# Mutating a helical minibinder against UreE

The starting design was a 77-residue minibinder that laid its first and fourth helices against strands and neighbouring loops of its target, the urease accessory protein UreE from Rhodocyclales.

Target sequence: MLILNRRSDRPASDSVSLDYDERKRSRLKVTLASGQDAGIFLERGEHLHGGDKLAAEDESAVVEIHAAPEALIEAVATSPLLFARAAYHLGNRHVAVQIVAEPGGGRLRFQADHVLAEMVRGLGCAVSETTAPFEPESGAYSGQHHHAGGPNAPHDPGHGPHRAVPKIHQFRSH

Starting design: GESRILDILYEVLNEIDDEDERLLYEQARRYLETGEADEGLPFMRVLRSFSPEEKRLFFEFAYEIGERAERRRRARQ

Modelled complex:
Amino acid sequence: MLILNRRSDRPASDSVSLDYDERKRSRLKVTLASGQDAGIFLERGEHLHGGDKLAAEDESAVVEIHAAPEALIEAVATSPLLFARAAYHLGNRHVAVQIVAEPGGGRLRFQADHVLAEMVRGLGCAVSETTAPFEPESGAYSGQHHHAGGPNAPHDPGHGPHRAVPKIHQFRSH
Amino acid sequence: GESRILDILYEVLNEIDDEDERLLYEQARRYLETGEADEGLPFMRVLRSFSPEEKRLFFEFAYEIGERAERRRRARQ
């Protein structure tokens, strides 16, 4: 079985379609578009996005990740203040949100949840159901080259590079 | 068969933390050497329904994956 264990910029020779919950997993057995089985084996805490490419350990394949369509709620805000309030309340509940800004407001998408849908409707958003790829916001600095330090890092009061997540800590914590 | 056992192994790997993953790899090596596994480990409950052949296959897969993870870890250090 192929083991997909590193990122690549090479052209893809195969693909796999995964929803958001699947793309958050660092260990996942998948069936590729070719029908071949593969195992995804990344560092814990890494997330996959549509368009990401993974190379097989034996270099036999490069696999492109596609974001599978999934059931979403879309909240439409018709003012900038409503848009900001809706995003704030979803974020305060730790909801993964895809944000699409538009003139005069915007759209917020999140995984289907009736309680959350009623909450944003109560704020004044128009709410609908849709089926689409889901690519929610990441942290402000994590979407480029930041690797997650873990939100529970003991709060290095200092700062970044010499306080980066200890590379050995995860393997030596026992 | 083999596909089912490998599916279960990947579900276990996804659910456990790094410490338990290392223990899983240690248990796989021990089982292949001695035929025995520590029944006190969290993942032992999943093995209770396995036949002896299925248990051996589970630990063979875990051993192989553990060796690959160790090689990858060393290559990045």

On binder helix 1, Tyr10 rested against UreE's Met1, Arg27, Leu28, Lys29 and Gly39, while Asp7 and Glu11 paired with target Lys29 and Arg25, respectively. Helix 2 presented acidic side chains to target Arg27 and Arg44, and helix 4 covered target Ile3 and Phe41.

Each trial mutated the best design so far, called the template, and was compared with it. All structures and outcomes came from computational prediction and assessment of the interface, not from measurement.

## Trial 1: E11K, L13I, N14D and I16V

Together, E11K, L13I, N14D and I16V were expected to hurt. Reversing the charge at position 11 removed a salt bridge to target Arg25. The binder shifted, and its new Asp14 paired with that arginine and hydrogen-bonded to the backbone of target Ser26 and Arg27. These gains apparently fell short, although no single mutation could be blamed.

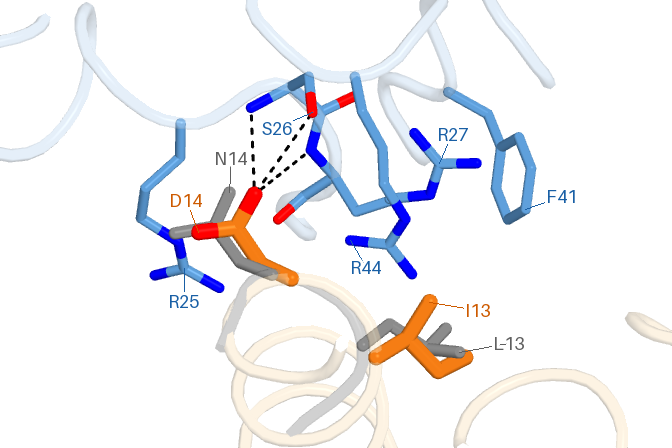
N14D and L13I near target Arg25, Arg27, Phe41 and Arg44, with old side chains gray, new ones orange and target residues blue. Only one of the repeated predictions is pictured each time, with dashes for its possible hydrogen bonds; the text follows the consensus of the predictions, so the two can differ.

## Trial 2: E21M

E21M was expected to hurt greatly. On binder helix 2, Glu21 had formed salt bridges with target Arg27 and Arg44, and with methionine there the binder could not be placed reliably. Methionine has similar reach but no charge, suggesting that the carboxylate mattered.

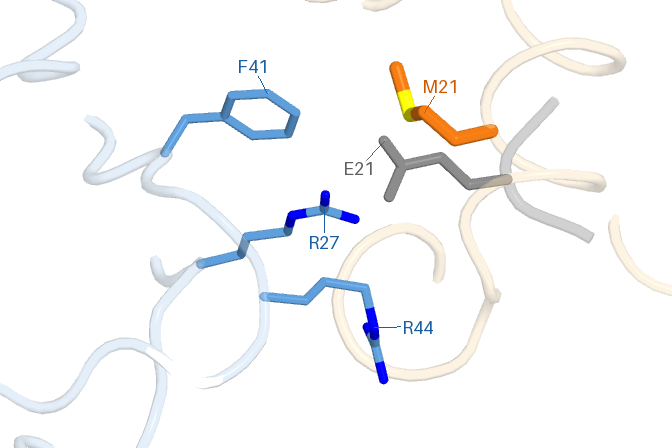
E21M beside target Arg27, Phe41 and Arg44.

## Trial 3: Y10Q

The mutation Y10Q was expected to do considerable harm. The binder's Tyr10 had lain across the target strand from Arg27 to Lys29, whereas the glutamine variant had no dependable docking position. A flexible, polar amide probably could not replace the ring's broad packing surface.

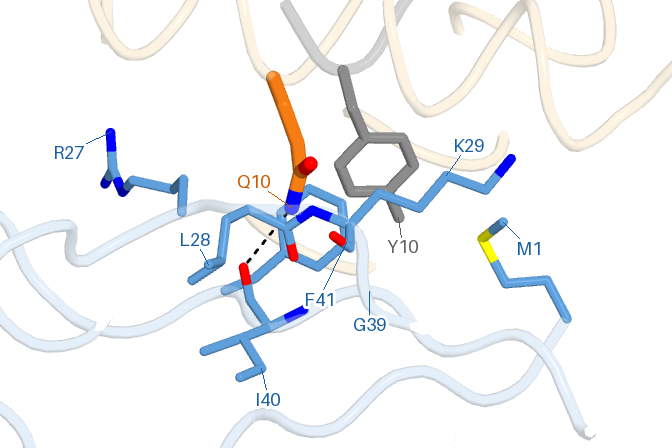
Y10Q among target Met1, Arg27, Leu28, Lys29 and Gly39.

## Trial 4: D18H

D18H, in helix 2, was expected to hurt. The binder's Asp18 had made a salt bridge with target Arg44, but histidine only grazed that residue and the binder moved. Being mostly neutral, histidine was presumably a poorer partner for arginine.

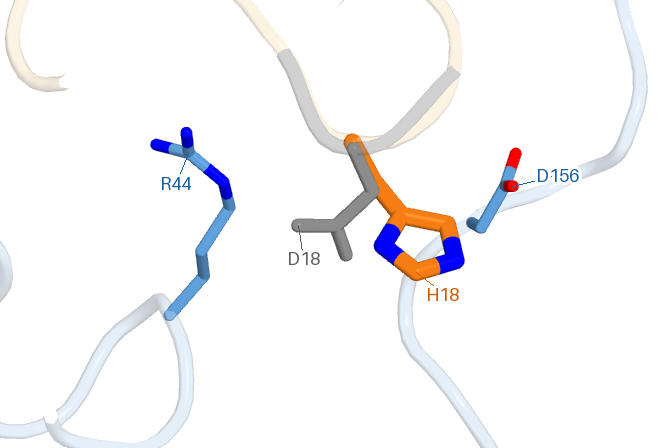
D18H with target Arg44 and Asp156.

## Trial 5: R71Q

R71Q was expected to make little difference, and the template was retained. Glutamine gave up the salt bridge from helix 4 to target Glu57, and the binder's Asn14 lost its hydrogen bond to target Arg25. Neither interaction appeared essential.

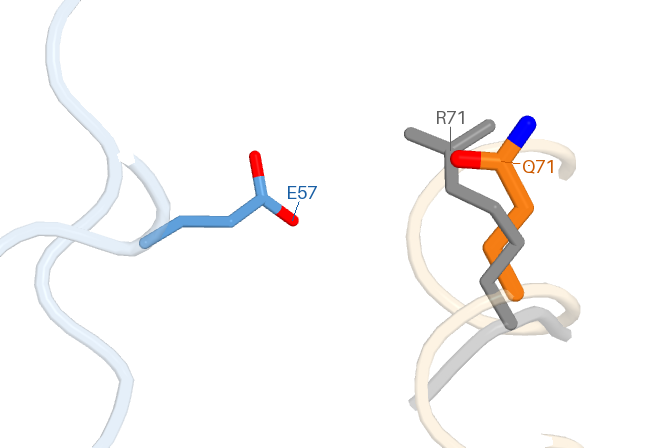
R71Q and target Glu57.

## Trial 6: L6E, Y10S, I65F and A69M

Combining L6E, Y10S, I65F and A69M was expected to hurt severely. In the template, Leu6 had touched target Met1 and Lys29, Tyr10 had occupied the adjoining patch, and Ile65 and Ala69 had met target Phe41. The variant yielded no trustworthy arrangement. Losing the ring might have sufficed, given trial 3, but the effects could not be separated.

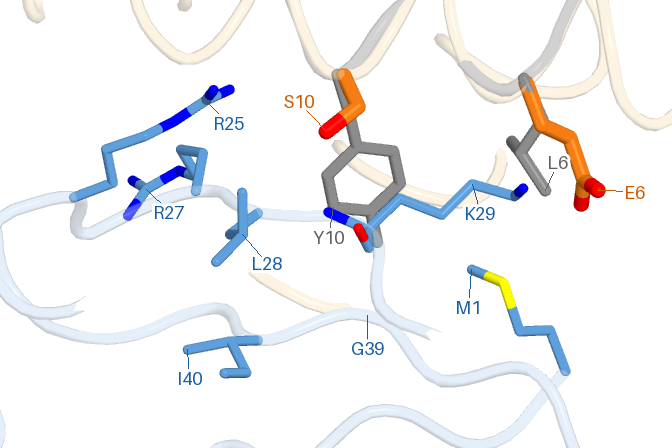
Y10S and L6E overlaid on the template's pose, near target Met1, Arg27, Leu28 and Lys29.

## Trial 7: E19N

The expected effect of E19N was neutral, and it was not adopted. Neither glutamate nor asparagine at this helix 2 position kept contact with UreE, which probably explained the indifference.

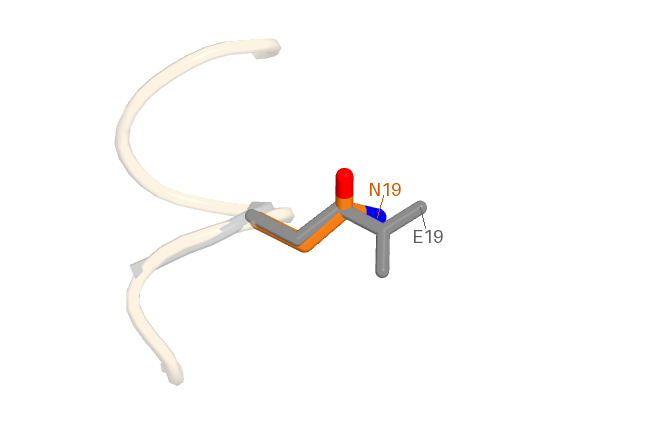
E19N, with no target residue near enough to draw.

## Trial 8: D17R

D17R was expected to hurt. Asp17, in the binder loop after helix 1, had only brushed target Arg44, and arginine found no lasting partner. Elsewhere, binder Asn14 lost its hydrogen bond to target Arg25, and binder Arg68 its packing against target Glu57. Positive charge near a basic surface may have been unfavorable, but the direct contacts explained little.

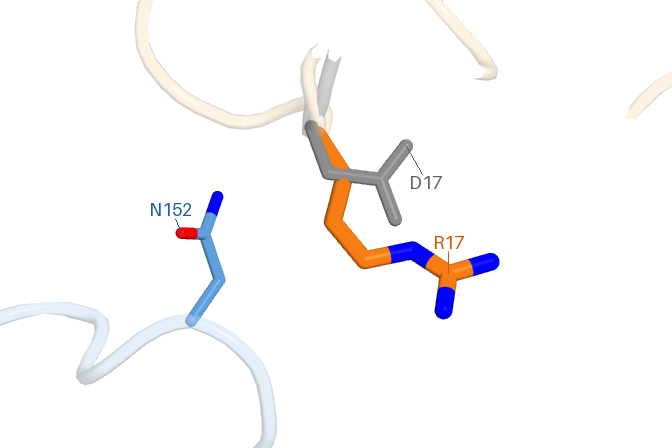
D17R with target Asn152.

## Trial 9: L6V, I16F, E19D and R73D

As a group, L6V, I16F, E19D and R73D were expected to be harmful. The binder's Val6 still met target Met1 and Lys29, its Phe16 kept a backbone hydrogen bond to target Arg44, and position 73 stayed out of contact. The pose shifted, and binder Asp20 even gained a salt bridge to target Arg163. The contacts did not account for the decline.

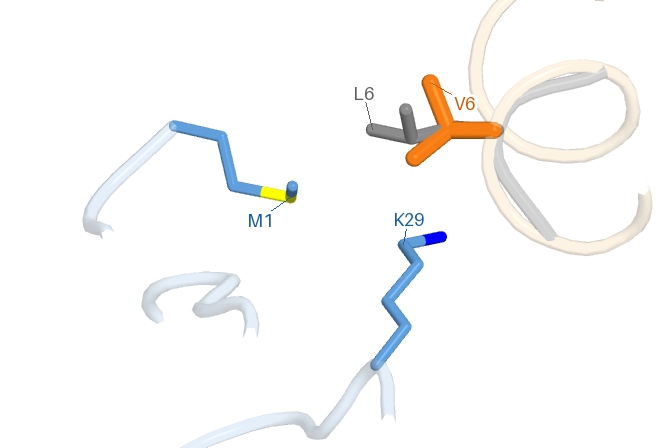
L6V beside target Met1 and Lys29.

## Trial 10: E21Y

E21Y was expected to hurt badly. It removed the carboxylate that had paired with target Arg27 and Arg44, and the binder's placement became uncertain. Aromatic rings can stack against arginine, but here that seemed no substitute for an opposite charge.

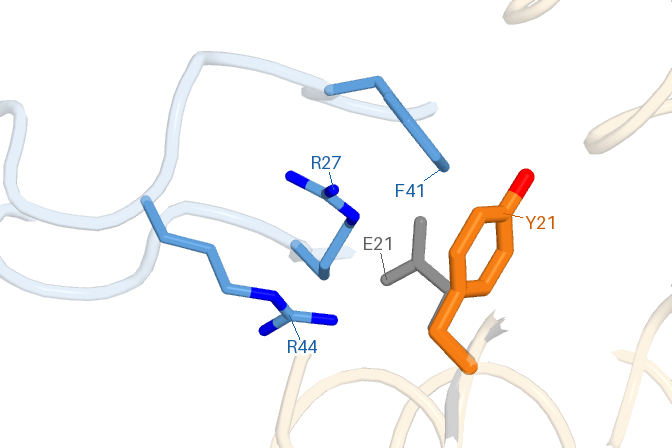
E21Y overlaid on the template's pose, near target Arg27, Phe41 and Arg44.

## Trial 11: S3W, E21W, R22S and R73W

The set S3W, E21W, R22S and R73W was expected to hurt. Tryptophans replaced the binder's Ser3, which had hydrogen-bonded to target Lys29, and its salt-bridging Glu21, while the other mutated positions had lacked steady contacts. No convincing complex emerged. The result fitted the earlier losses at position 21 without isolating that cause.

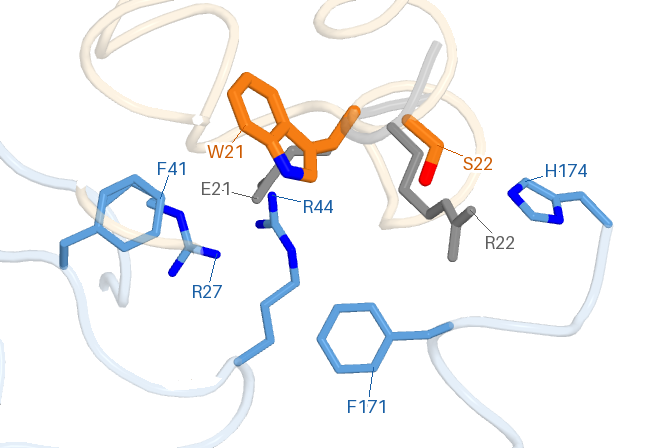
E21W and R22S overlaid on the template's pose, with target Arg27, Phe41, Arg44, Phe171 and His174.

## Trial 12: Y10F

Y10F was expected to help greatly, and this variant became the template. Phenylalanine kept the ring against target Arg27, Leu28, Lys29 and Gly39, though it left Met1. As the binder resettled, its Leu13 reached target Phe41, its Phe61 reached target Met1, and its Asp17 made a backbone hydrogen bond to target Arg44. Binder Arg68 let go of target Glu57.

Read alongside Y10Q, this suggested that the site favored the ring without its hydroxyl, a group that is costly to bury unless it finds a hydrogen-bonding partner.

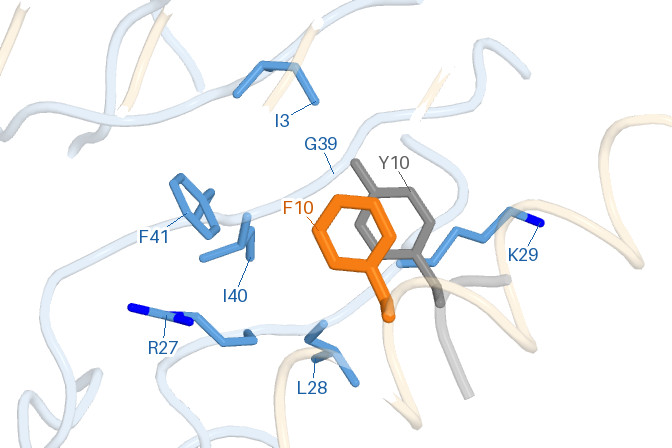
Y10F among target Arg27, Leu28, Lys29, Gly39 and Phe41.

## Trial 13: L13E

On the new template, L13E was expected to hurt greatly. Like leucine, glutamate at this helix 1 position lay against target Arg27 and Phe41, and it added salt bridges to target Arg27 and Arg44. However, binder Asp17 lost its backbone hydrogen bond, and target Met1 traded binder Phe61 and Ile65 for Phe10. Stripping water from a carboxylate beside an aromatic ring, together with the disturbed packing, plausibly cost more than the salt bridges returned.

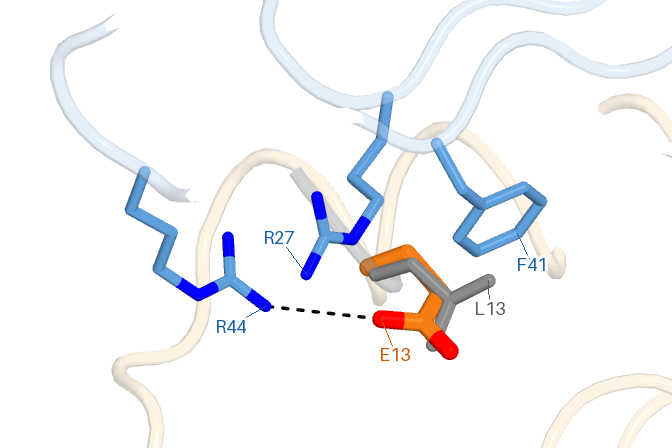
L13E beside target Arg27, Phe41 and Arg44.

## Trial 14: Y25F

Y25F was expected to help and was carried forward with Y10F. On binder helix 2, Tyr25 had scarcely reached target Phe41, whereas phenylalanine packed against it, as did binder Glu21. Removing the hydroxyl probably allowed a closer nonpolar fit. That apparently outweighed the loss of binder Asp17's backbone hydrogen bond and of packing between binder Arg76 and target Glu43.

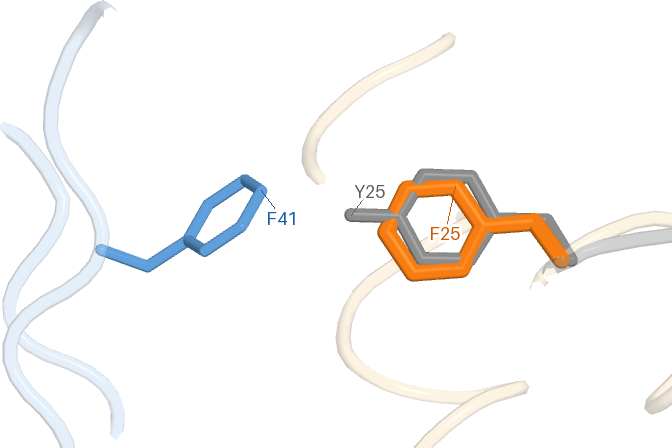
Y25F and target Phe41.

## Trial 15: F10E

Severe harm was expected from F10E. The binder's Phe10 had covered target Arg27, Leu28, Lys29 and Gly39, and glutamate left the docking unresolved. Despite its flanking positive charges, this patch seemed to call for a ring that could lie against backbone and the hydrocarbon stems of the basic side chains.

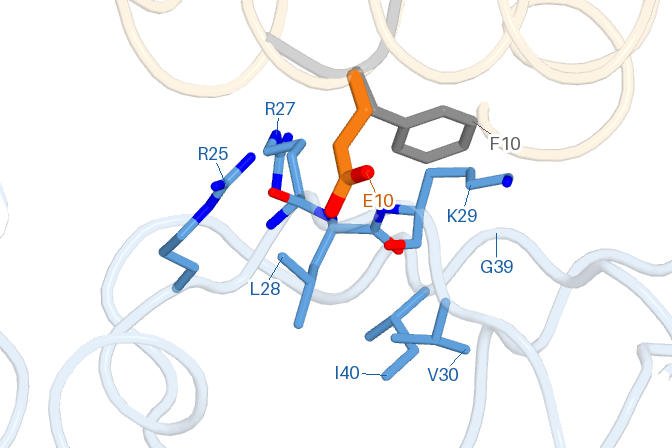
F10E overlaid on the template's pose, among target Arg25, Arg27, Leu28, Lys29 and Gly39.

## Trial 16: N14E

N14E was expected neither to help nor to hurt, so the template stood. On binder helix 1, Asn14 had hydrogen-bonded to target Arg25. Glutamate stayed against that residue but bonded to the backbone of target Arg27 instead, apparently an even exchange.

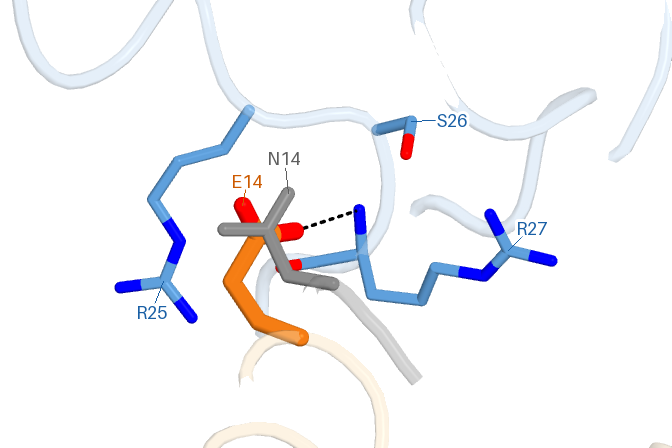
N14E beside target Arg25, Ser26 and Arg27.

## Trial 17: E11D, N14E, M44A and R68M

Jointly, E11D, N14E, M44A and R68M were expected to help, and all were kept. The binder's shorter Asp11 preserved the salt bridge to target Arg25. Its Glu14 hydrogen-bonded to the backbone of target Ser26 and Arg27 and, through its own backbone, to target Arg44, while binder Leu13 gained a backbone hydrogen bond to target Arg27. Binder Met68 lay against target Ile3 as arginine had, and binder position 44, in helix 3, remained out of contact.

Since N14E alone had been neutral, the gain seemed to require at least one accompanying mutation, perhaps to seat helix 1 more closely.

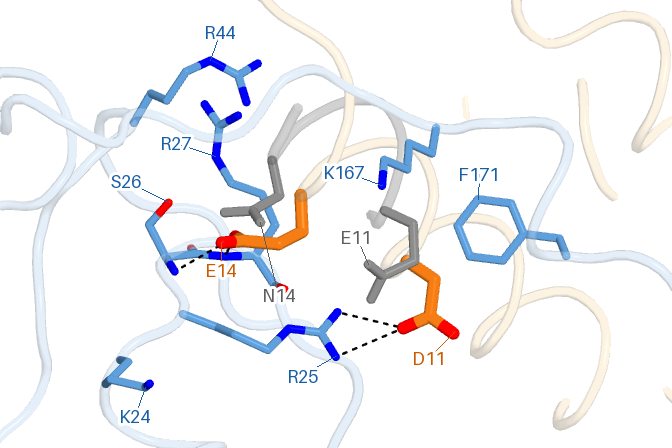
N14E and E11D near target Arg25, Ser26, Arg27 and Arg44.

## The final design: Y10F, E11D, N14E, Y25F, M44A and R68M

The variant from trial 17 was the best overall. Its interface was predicted with confidence, and it was expected to be far better than the starting design.

Final design: GESRILDILFDVLEEIDDEDERLLFEQARRYLETGEADEGLPFARVLRSFSPEEKRLFFEFAYEIGEMAERRRRARQ

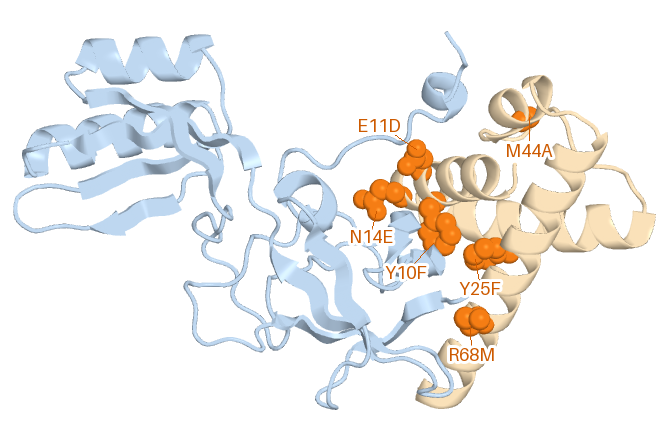
The final complex, with UreE pale blue, the binder pale orange and side chains that differ from the start as orange spheres.

## What UreE wanted from a binder

The predictions favored a nonpolar center. Phenylalanine was the best residue tried at binder position 10, over target Arg27 to Lys29 and Gly39. Beside target Phe41, they preferred leucine to glutamate at binder position 13 and phenylalanine to tyrosine at 25. Binder Leu6, Phe61, Ile65 and Met68 extended the packing across target Met1 and Ile3, though none was tested alone.

Around that center, the predictions favored acidic side chains facing UreE's arginines: above all binder Glu21 toward target Arg27 and Arg44, and also binder Asp18 toward the latter. The binder's Asp11 and Glu14 suited the region around target Arg25, but were favored only as part of a combination. Binder positions 19 and 71 tolerated neutral amides.

The changes to avoid, on these predictions, were removing the ring at binder position 10, removing the negative charge at 18 or 21, placing arginine at 17, and putting a carboxylate at 13, even though it formed new salt bridges.